# Designing a nanobody against a bacterial ThiS family protein

The target, a bacterial ThiS family protein: MPITIKLTTNFLRREAGFGDYEVPERVKTVSDFLAHMGKRTGFLFTNAGGTRLRPDIELTLNDKDIAFFPKGIQTPLKEGDALDISLTPLGGG

The starting nanobody: EVQLVESGGGLVQTGDSLRLSCAASGSFSSFGSLAWFRQAPGKQRELVARVSRSGDIKYADFAKVRFTISRDTAKQTVYLQMSSLRPEDTAVYYCAVALLNEGYWGQGTQVTVSS

Co-folded model of the target and the binder:
């Protein structure tokens, strides 16, 4: 059964489906979602293997940075999750 | 590689204020997202506040009015200003950094609020 998440970003086109986003049933984890979104948008969110988030991407799941989850981007998604994906240039701040 | 040193915890009375500090060290050219978490005895560790690399701030509902997170990027330090402390704020407070998608944690500092 597909789930719906609340997606926010600071850099993707509106056509990518921000807001309430119905996720395909095959998408189980944050990493799966990033691969799905990469195909939709042409934007690379991870390394080629899908195991590491790009260092210029900050991602929170339910207001908690994904790096604080034991499984990182392999964390399962569930109905109603809030996912924020932000592109923040690296360097001095 | 990233080391976190918390300070500023202690025993205080209901209504008091307290400022926690966390100094981040290590060899890197940029800072990640910074956060404070807390864990009361027998409870799960919960987010208190975070500041993103770009400076965006988010608070847990219980902290939104009474606590302020801030960072000093030049000193690689994050602060948590806590005011109007209550006994339910008693917990070990942890500083955390998400850097290059890796999470780093401090040892924690105890805050105890007596009635």
């Amino acid at each position: 059964m597909p789930i719906t998440i609340k997606l926010t970003t600071n850099f993707l086109r509106r056509e990518a489906g921000f807001g309430d986003y119905e996720v395909p049933e095959r998408v189980k984890t944050v990493s799966d979602f990033l691969a799905h979104m990469g195909k939709r948008t042409g934007f690379l969110f991870t390394n080629a293997g899908g195991t590491r988030l790009r260092p210029d991407i900050e991602l929170t799941l339910n207001d908690k940075d994904i790096a604080f989850f034991p499984k990182g981007i392999q964390t399962p998604l569930k109905e109603g999750d809030a996912l924020d994906i932000s592109l923040t240039p690296l360097g001095g701040g | 590689e990233v080391q976190l040193v918390e300070s500023g915890g202690g025993l205080v009375q209901t209504g008091d204020s307290l400022r926690l500090s966390c100094a981040a060290s290590g060899s890197f050219s940029s800072f990640g997202s910074l956060a404070w978490f807390r864990q009361a005895p027998g409870k799960q560790r919960e987010l208190v506040a975070r500041v993103s690399r770009s400076g965006d701030i988010k608070y847990a509902d219980f902290a939104k009015v009474r606590f302020t997170i801030s960072r000093d990027t030049a000193k690689q330090t994050v602060y948590l200003q806590m005011s109007s402390l209550r006994p339910e704020d008693t917990a070990v407070y942890y500083c955390a950094v998400a850097l290059l998608n890796e999470g780093y944690w401090g040892q924690g500092t105890q805050v105890t609020v007596s009635s």

Numbering runs sequentially along each chain, not by an antibody scheme, and substitutions are always in the binder. The site includes the target's strand residues E58, T60, D84 and S86, loops bearing L53, D63, D65 and T88, and helical A67 and F68. Initially, the binder's A35, F37, A96, A98 and W105 gather around target F68, while its CDR2 reaches target E58 and D63. Every structure and binding outcome here is a computed prediction, not a measurement.

## CDR2 and the target's strands

If we make R53N, V97T and A98T, do we lose affinity?

Result: Yes, predicted affinity falls sharply. In CDR2, R53 hydrogen-bonds to the backbone of target E58, T88 and P89; in CDR3, V97 grazes target F68 and A98 rests against it. The variant has no reliable pose. Asparagine's shorter reach may matter, but the three effects cannot be separated.

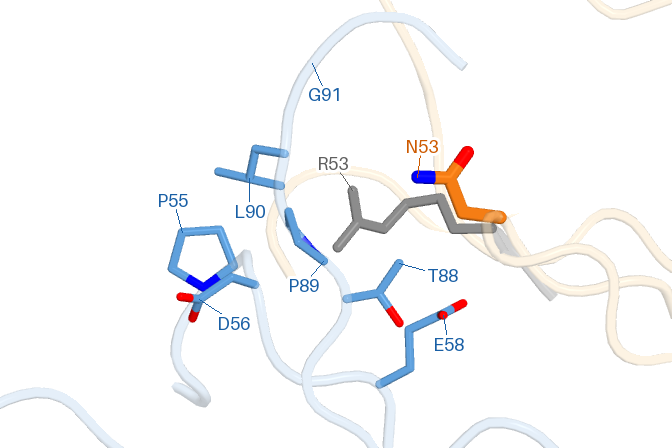
R53N near target E58, T88 and P89, overlaid on the earlier pose, with the old side chain gray, the new orange and target residues blue. Only one of the repeated predictions is pictured each time, with dashes for its possible hydrogen bonds; only those that persist from model to model count as bonds in the text.

What is the effect of S29L and S52R on binding?

Result: Positive, by prediction, and this becomes the running best. S52 in CDR2 only brushes target E58. Arginine lies along it, bonds to its backbone and to target S86, and forms a salt bridge with target D84. A long, positive side chain suits this acidic surface and probably explains the gain, since L29 in CDR1 makes no lasting contact.

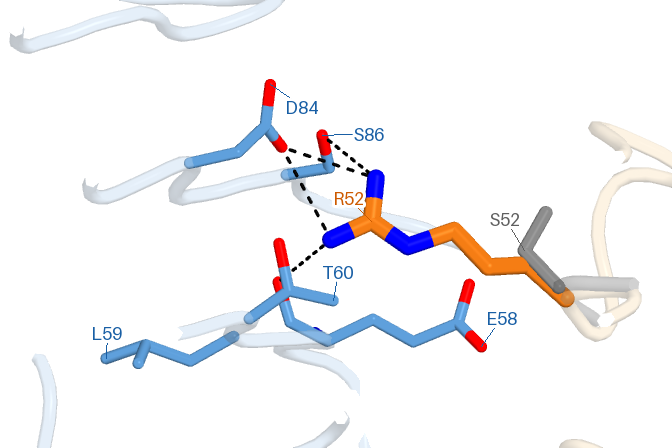
S52R with target E58, D84 and S86.

Do R52S and G103Q reduce the binder's affinity?

Result: Yes, predicted affinity drops greatly, and no credible pose emerges. Serine cannot span the distance to target D84, while glutamine adds bulk where CDR3's G103 skims target A67 and F68. Either could contribute.

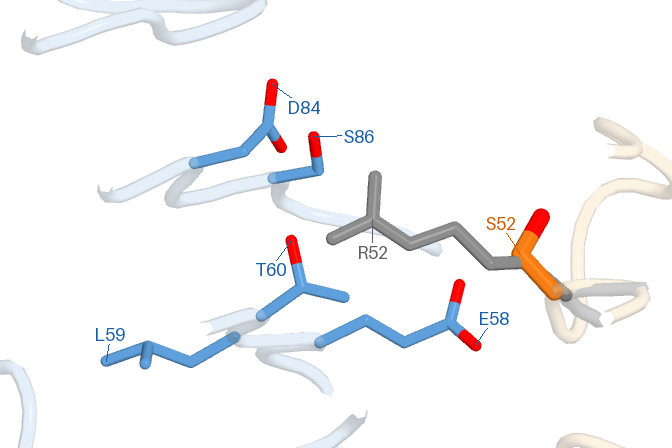
R52S near target E58, D84 and S86, overlaid on the earlier pose.

## Around target F68 and E58

Is the A96S, A98P, G103L variant a stronger or weaker binder than the running best?

Result: Much weaker, as modelled, with no dependable pose. All three CDR3 positions border target F68, and both alanines sit against it. A hydroxyl, a backbone-constraining proline and a bulky leucine together may spoil that close fit.

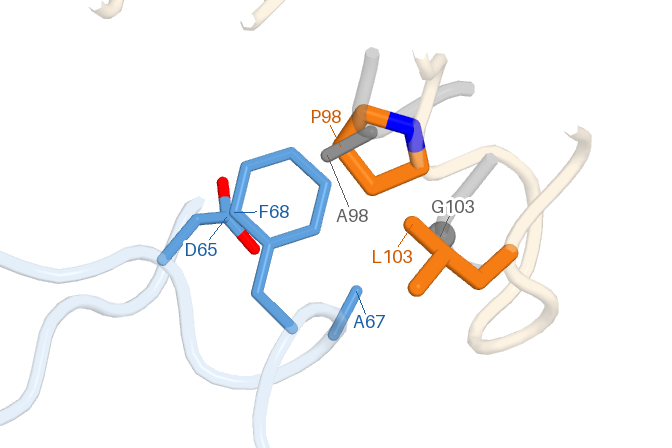
A98P and G103L beside target D65, A67 and F68.

So if I introduce R50Y, R53N and G103S, does binding go down?

Result: Yes, predicted binding drops steeply, and the pose is uncertain. R50 in CDR2 lightly touches target T60 and D63, and G103 is similarly peripheral. R53 has more to lose, with hydrogen bonds to the backbone of target P55, E58 and T88, though its role is not isolated.

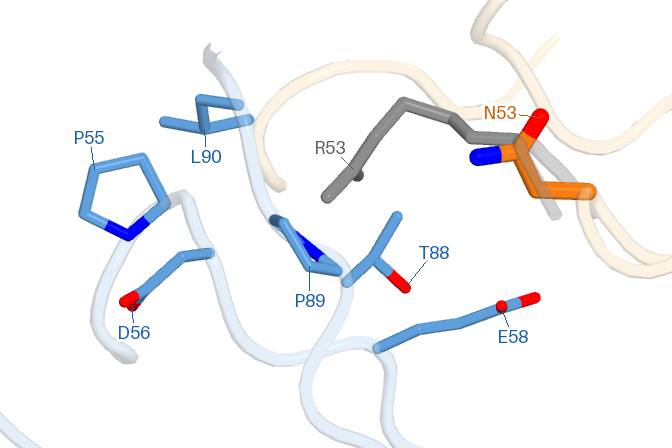
R53N near target P55, E58 and T88.

What do R53L, V97I and E102L do to binding?

Result: They weaken predicted binding. L53 in the binder loses the arginine's hydrogen bonds and merely grazes target E58. In CDR3, positions 97 and 102 remain marginal to target F68 and A67. The likeliest cause is that leucine's side chain cannot donate bonds to the target's backbone.

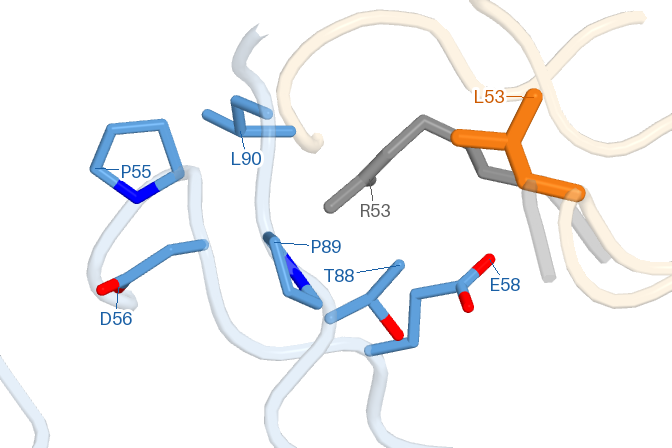
R53L near target P55, E58 and T88.

If we make R52S and A98V, do we lose affinity?

Result: Yes, predicted affinity falls. Serine gives up the bonds to target E58, D84 and S86. Valine keeps alanine's contacts with target D65 and F68 and adds A67, yet binder A35 comes away from F68. Extra contact at one position need not improve the whole interface.

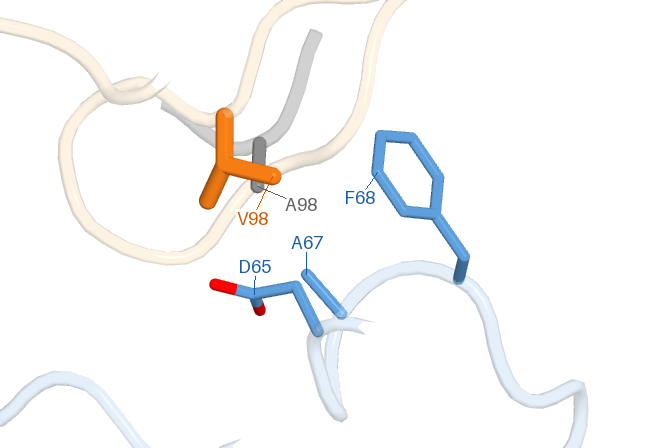
A98V against target D65, A67 and F68.

What is the effect of A96R and E102R?

Result: Negative, and strongly so in the prediction. R96 still meets target F68, and R102 scarcely reaches target A67. Elsewhere, binder S33 switches from target E58 to D65, F37 leaves target K64, and R52 loses target S86. A large, charged residue in alanine's place may be shifting the interface.

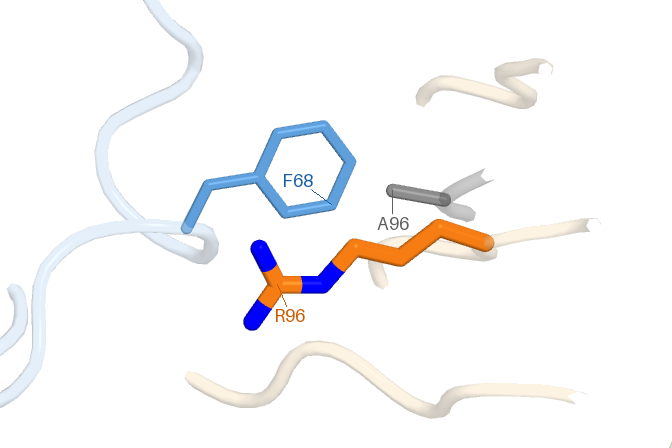
A96R beside target F68.

Do S33D and R53N reduce the binder's affinity?

Result: Yes, by a wide predicted margin, leaving no trustworthy pose. S33 in CDR1 hydrogen-bonds to target E58, which aspartate would be expected to repel. Asparagine again shortens the side chain that reaches the target's backbone around T88.

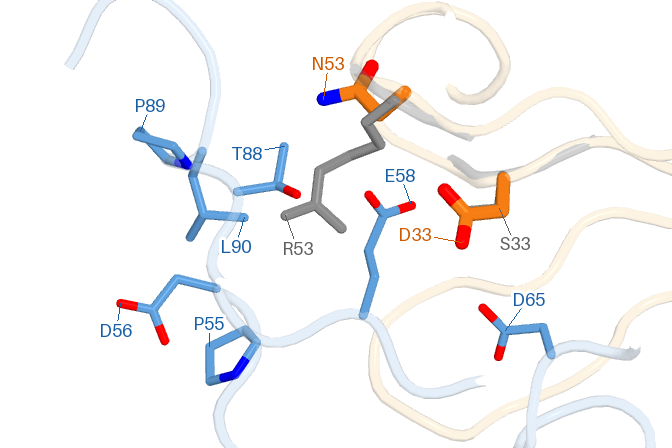
S33D and R53N near target E58, D65 and T88, overlaid on the earlier pose.

## Target D63 and the rim of the site

Is the K58Y, A98F variant stronger or weaker than the running best?

Result: Far weaker by prediction, with no settled pose. Tyrosine removes a positive CDR2 charge lying against target D63. Phenylalanine puts a large ring where alanine fits against target D65 and F68, so crowding is also plausible.

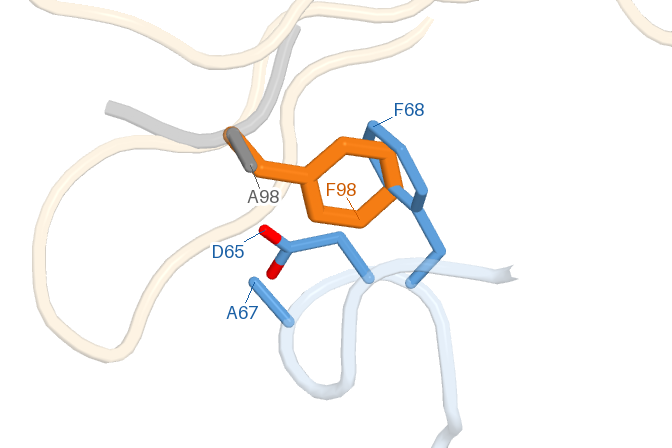
A98F near target D65, A67 and F68, overlaid on the earlier pose.

So if I introduce S30R, K58R and N101H, does binding go down?

Result: No, predicted binding goes up, giving a new running best. R58 adds a salt bridge to lysine's contact with target D63. In CDR3, H101 stays against target L53, trading asparagine's bond to that residue's backbone for backbone bonds to target R54 and I57. Either change could help; position 30 in CDR1 has no persistent contact before or after.

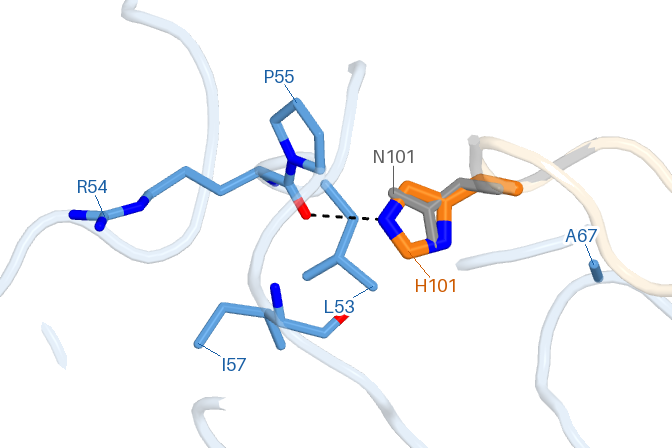
N101H with target L53, R54 and I57.

What do R52H, S54G and R58N do to binding?

Result: They greatly weaken predicted binding, and no convincing pose remains. The two arginines form salt bridges with target D84 and D63, which shorter, largely neutral replacements are unlikely to preserve. S54 only brushes target E58 and T88, though glycine could loosen CDR2.

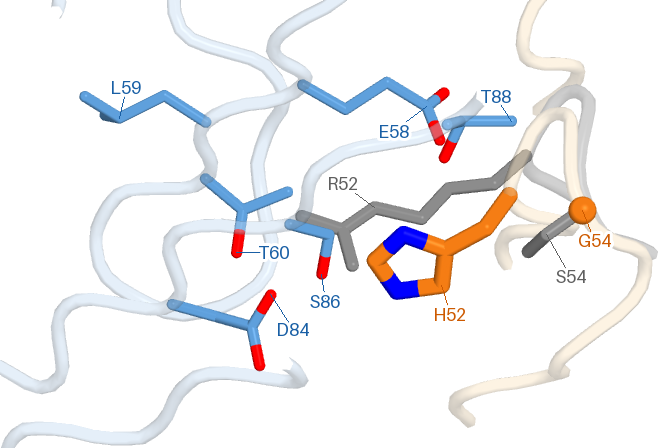
R52H and S54G near target E58, D84 and T88.

If we make G32S and G103P, do we lose affinity?

Result: No, we gain predicted affinity, and both substitutions join the running best. Where glycine hardly meets target F68, proline's ring settles against it and may also stiffen CDR3. Position 32 in CDR1 still lacks a stable contact. Binder R50 gains a salt bridge to target D63, and framework L47 reaches target K64, so the benefit may be partly indirect.

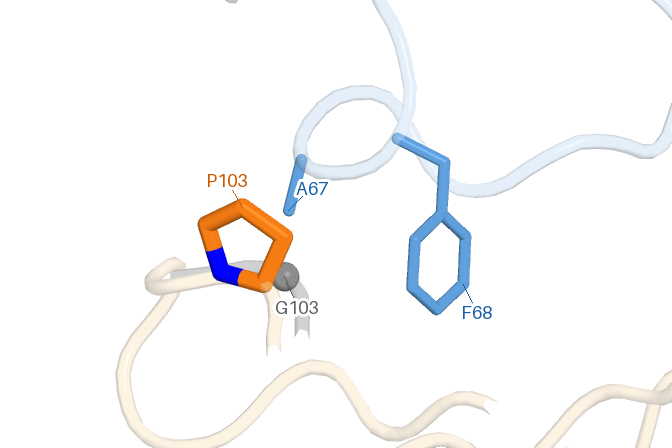
G103P beside target A67 and F68.

## The target's L53 loop and acidic patch

What is the effect of S33N and H101L?

Result: Negative, with a large predicted loss. N33 turns faint contacts into hydrogen bonds with target E58 and D65. However, L101 lies against target L53 and P55 without histidine's backbone bonds, and binder R52 and R53 each lose a backbone bond too. These losses may outweigh the additions.

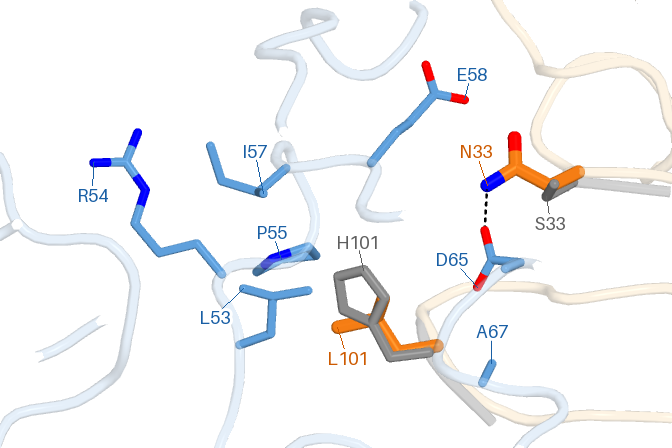
H101L and S33N with target L53, P55, E58 and D65.

Do R50Y and H101F reduce the binder's affinity?

Result: Yes, they reduce it greatly in the prediction. Y50 exchanges the salt bridge with target D63 for hydrogen bonds to target E58 and D65. F101 covers target L53, R54 and P55 but, like leucine, makes no backbone bonds. This suggests that the loop prefers a polar partner, although neither variant tests position 101 alone.

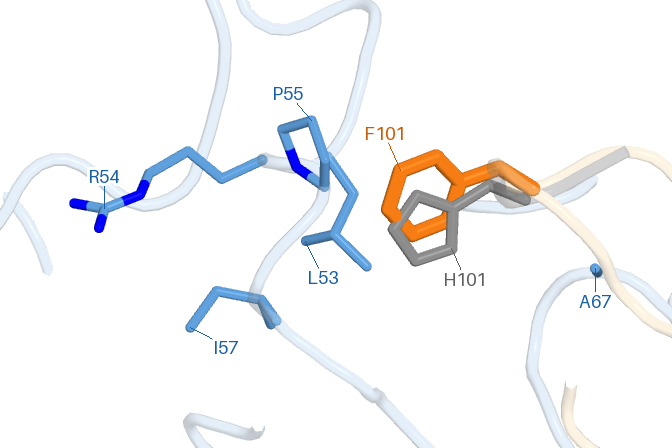
H101F against target L53, R54 and P55.

Is the R52L, S54D, R58K variant stronger or weaker than the running best?

Result: Neither; it is predicted to be about on par, and is not carried forward. L52 retains contact with target E58 and T60 but loses arginine's polar bonds. D54 gains a backbone hydrogen bond to target E58 while bringing like charges together. K58 still touches target D63, but the salt bridges from binder positions 50 and 58 disappear. The contacts do not explain why so much is tolerated, though leucine may preserve useful packing that serine cannot.

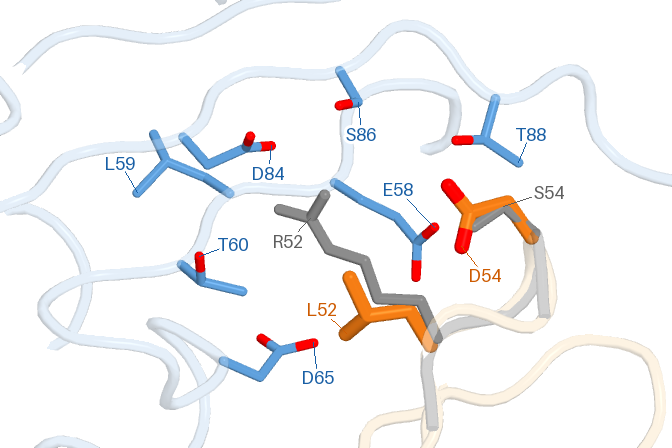
R52L and S54D near target E58, T60 and D84.

## What this target wants

The best design carries S29L, S30R, G32S, S52R, K58R, N101H and G103P. Its modelled interface is confident, and its predicted binding is far better than at the start.

Its sequence: EVQLVESGGGLVQTGDSLRLSCAASGSFLRFSSLAWFRQAPGKQRELVARVRRSGDIRYADFAKVRFTISRDTAKQTVYLQMSSLRPEDTAVYYCAVALLHEPYWGQGTQVTVSS

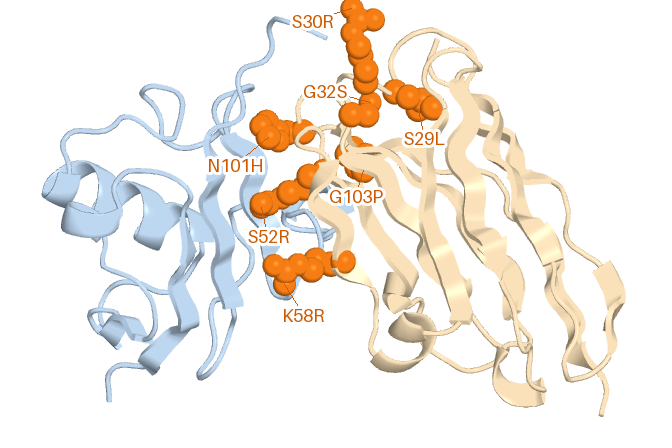
The final complex, with the target pale blue, the binder pale orange and side chains changed from the start as orange spheres.

The predictions favor a nonpolar cradle for target F68: small alanines at binder positions 35, 96 and 98, aromatic F37 and W105, and proline at 103. In CDR2 they favor arginines, with R50 and R58 facing target D63, R52 spanning to target D84, and R53 bonding to the target's backbone. R52 and R58 are not indispensable, since one combination replaces both at little predicted cost. Position 101 appears best served by histidine, which can both rest on target L53 and hydrogen-bond to nearby backbone.

The predictions discourage replacing R53 with asparagine or leucine, enlarging A96 or A98, shrinking R52 to serine, and placing tyrosine at 50 or a purely hydrophobic side chain at 101. Because every variant combines substitutions, these preferences remain inferences.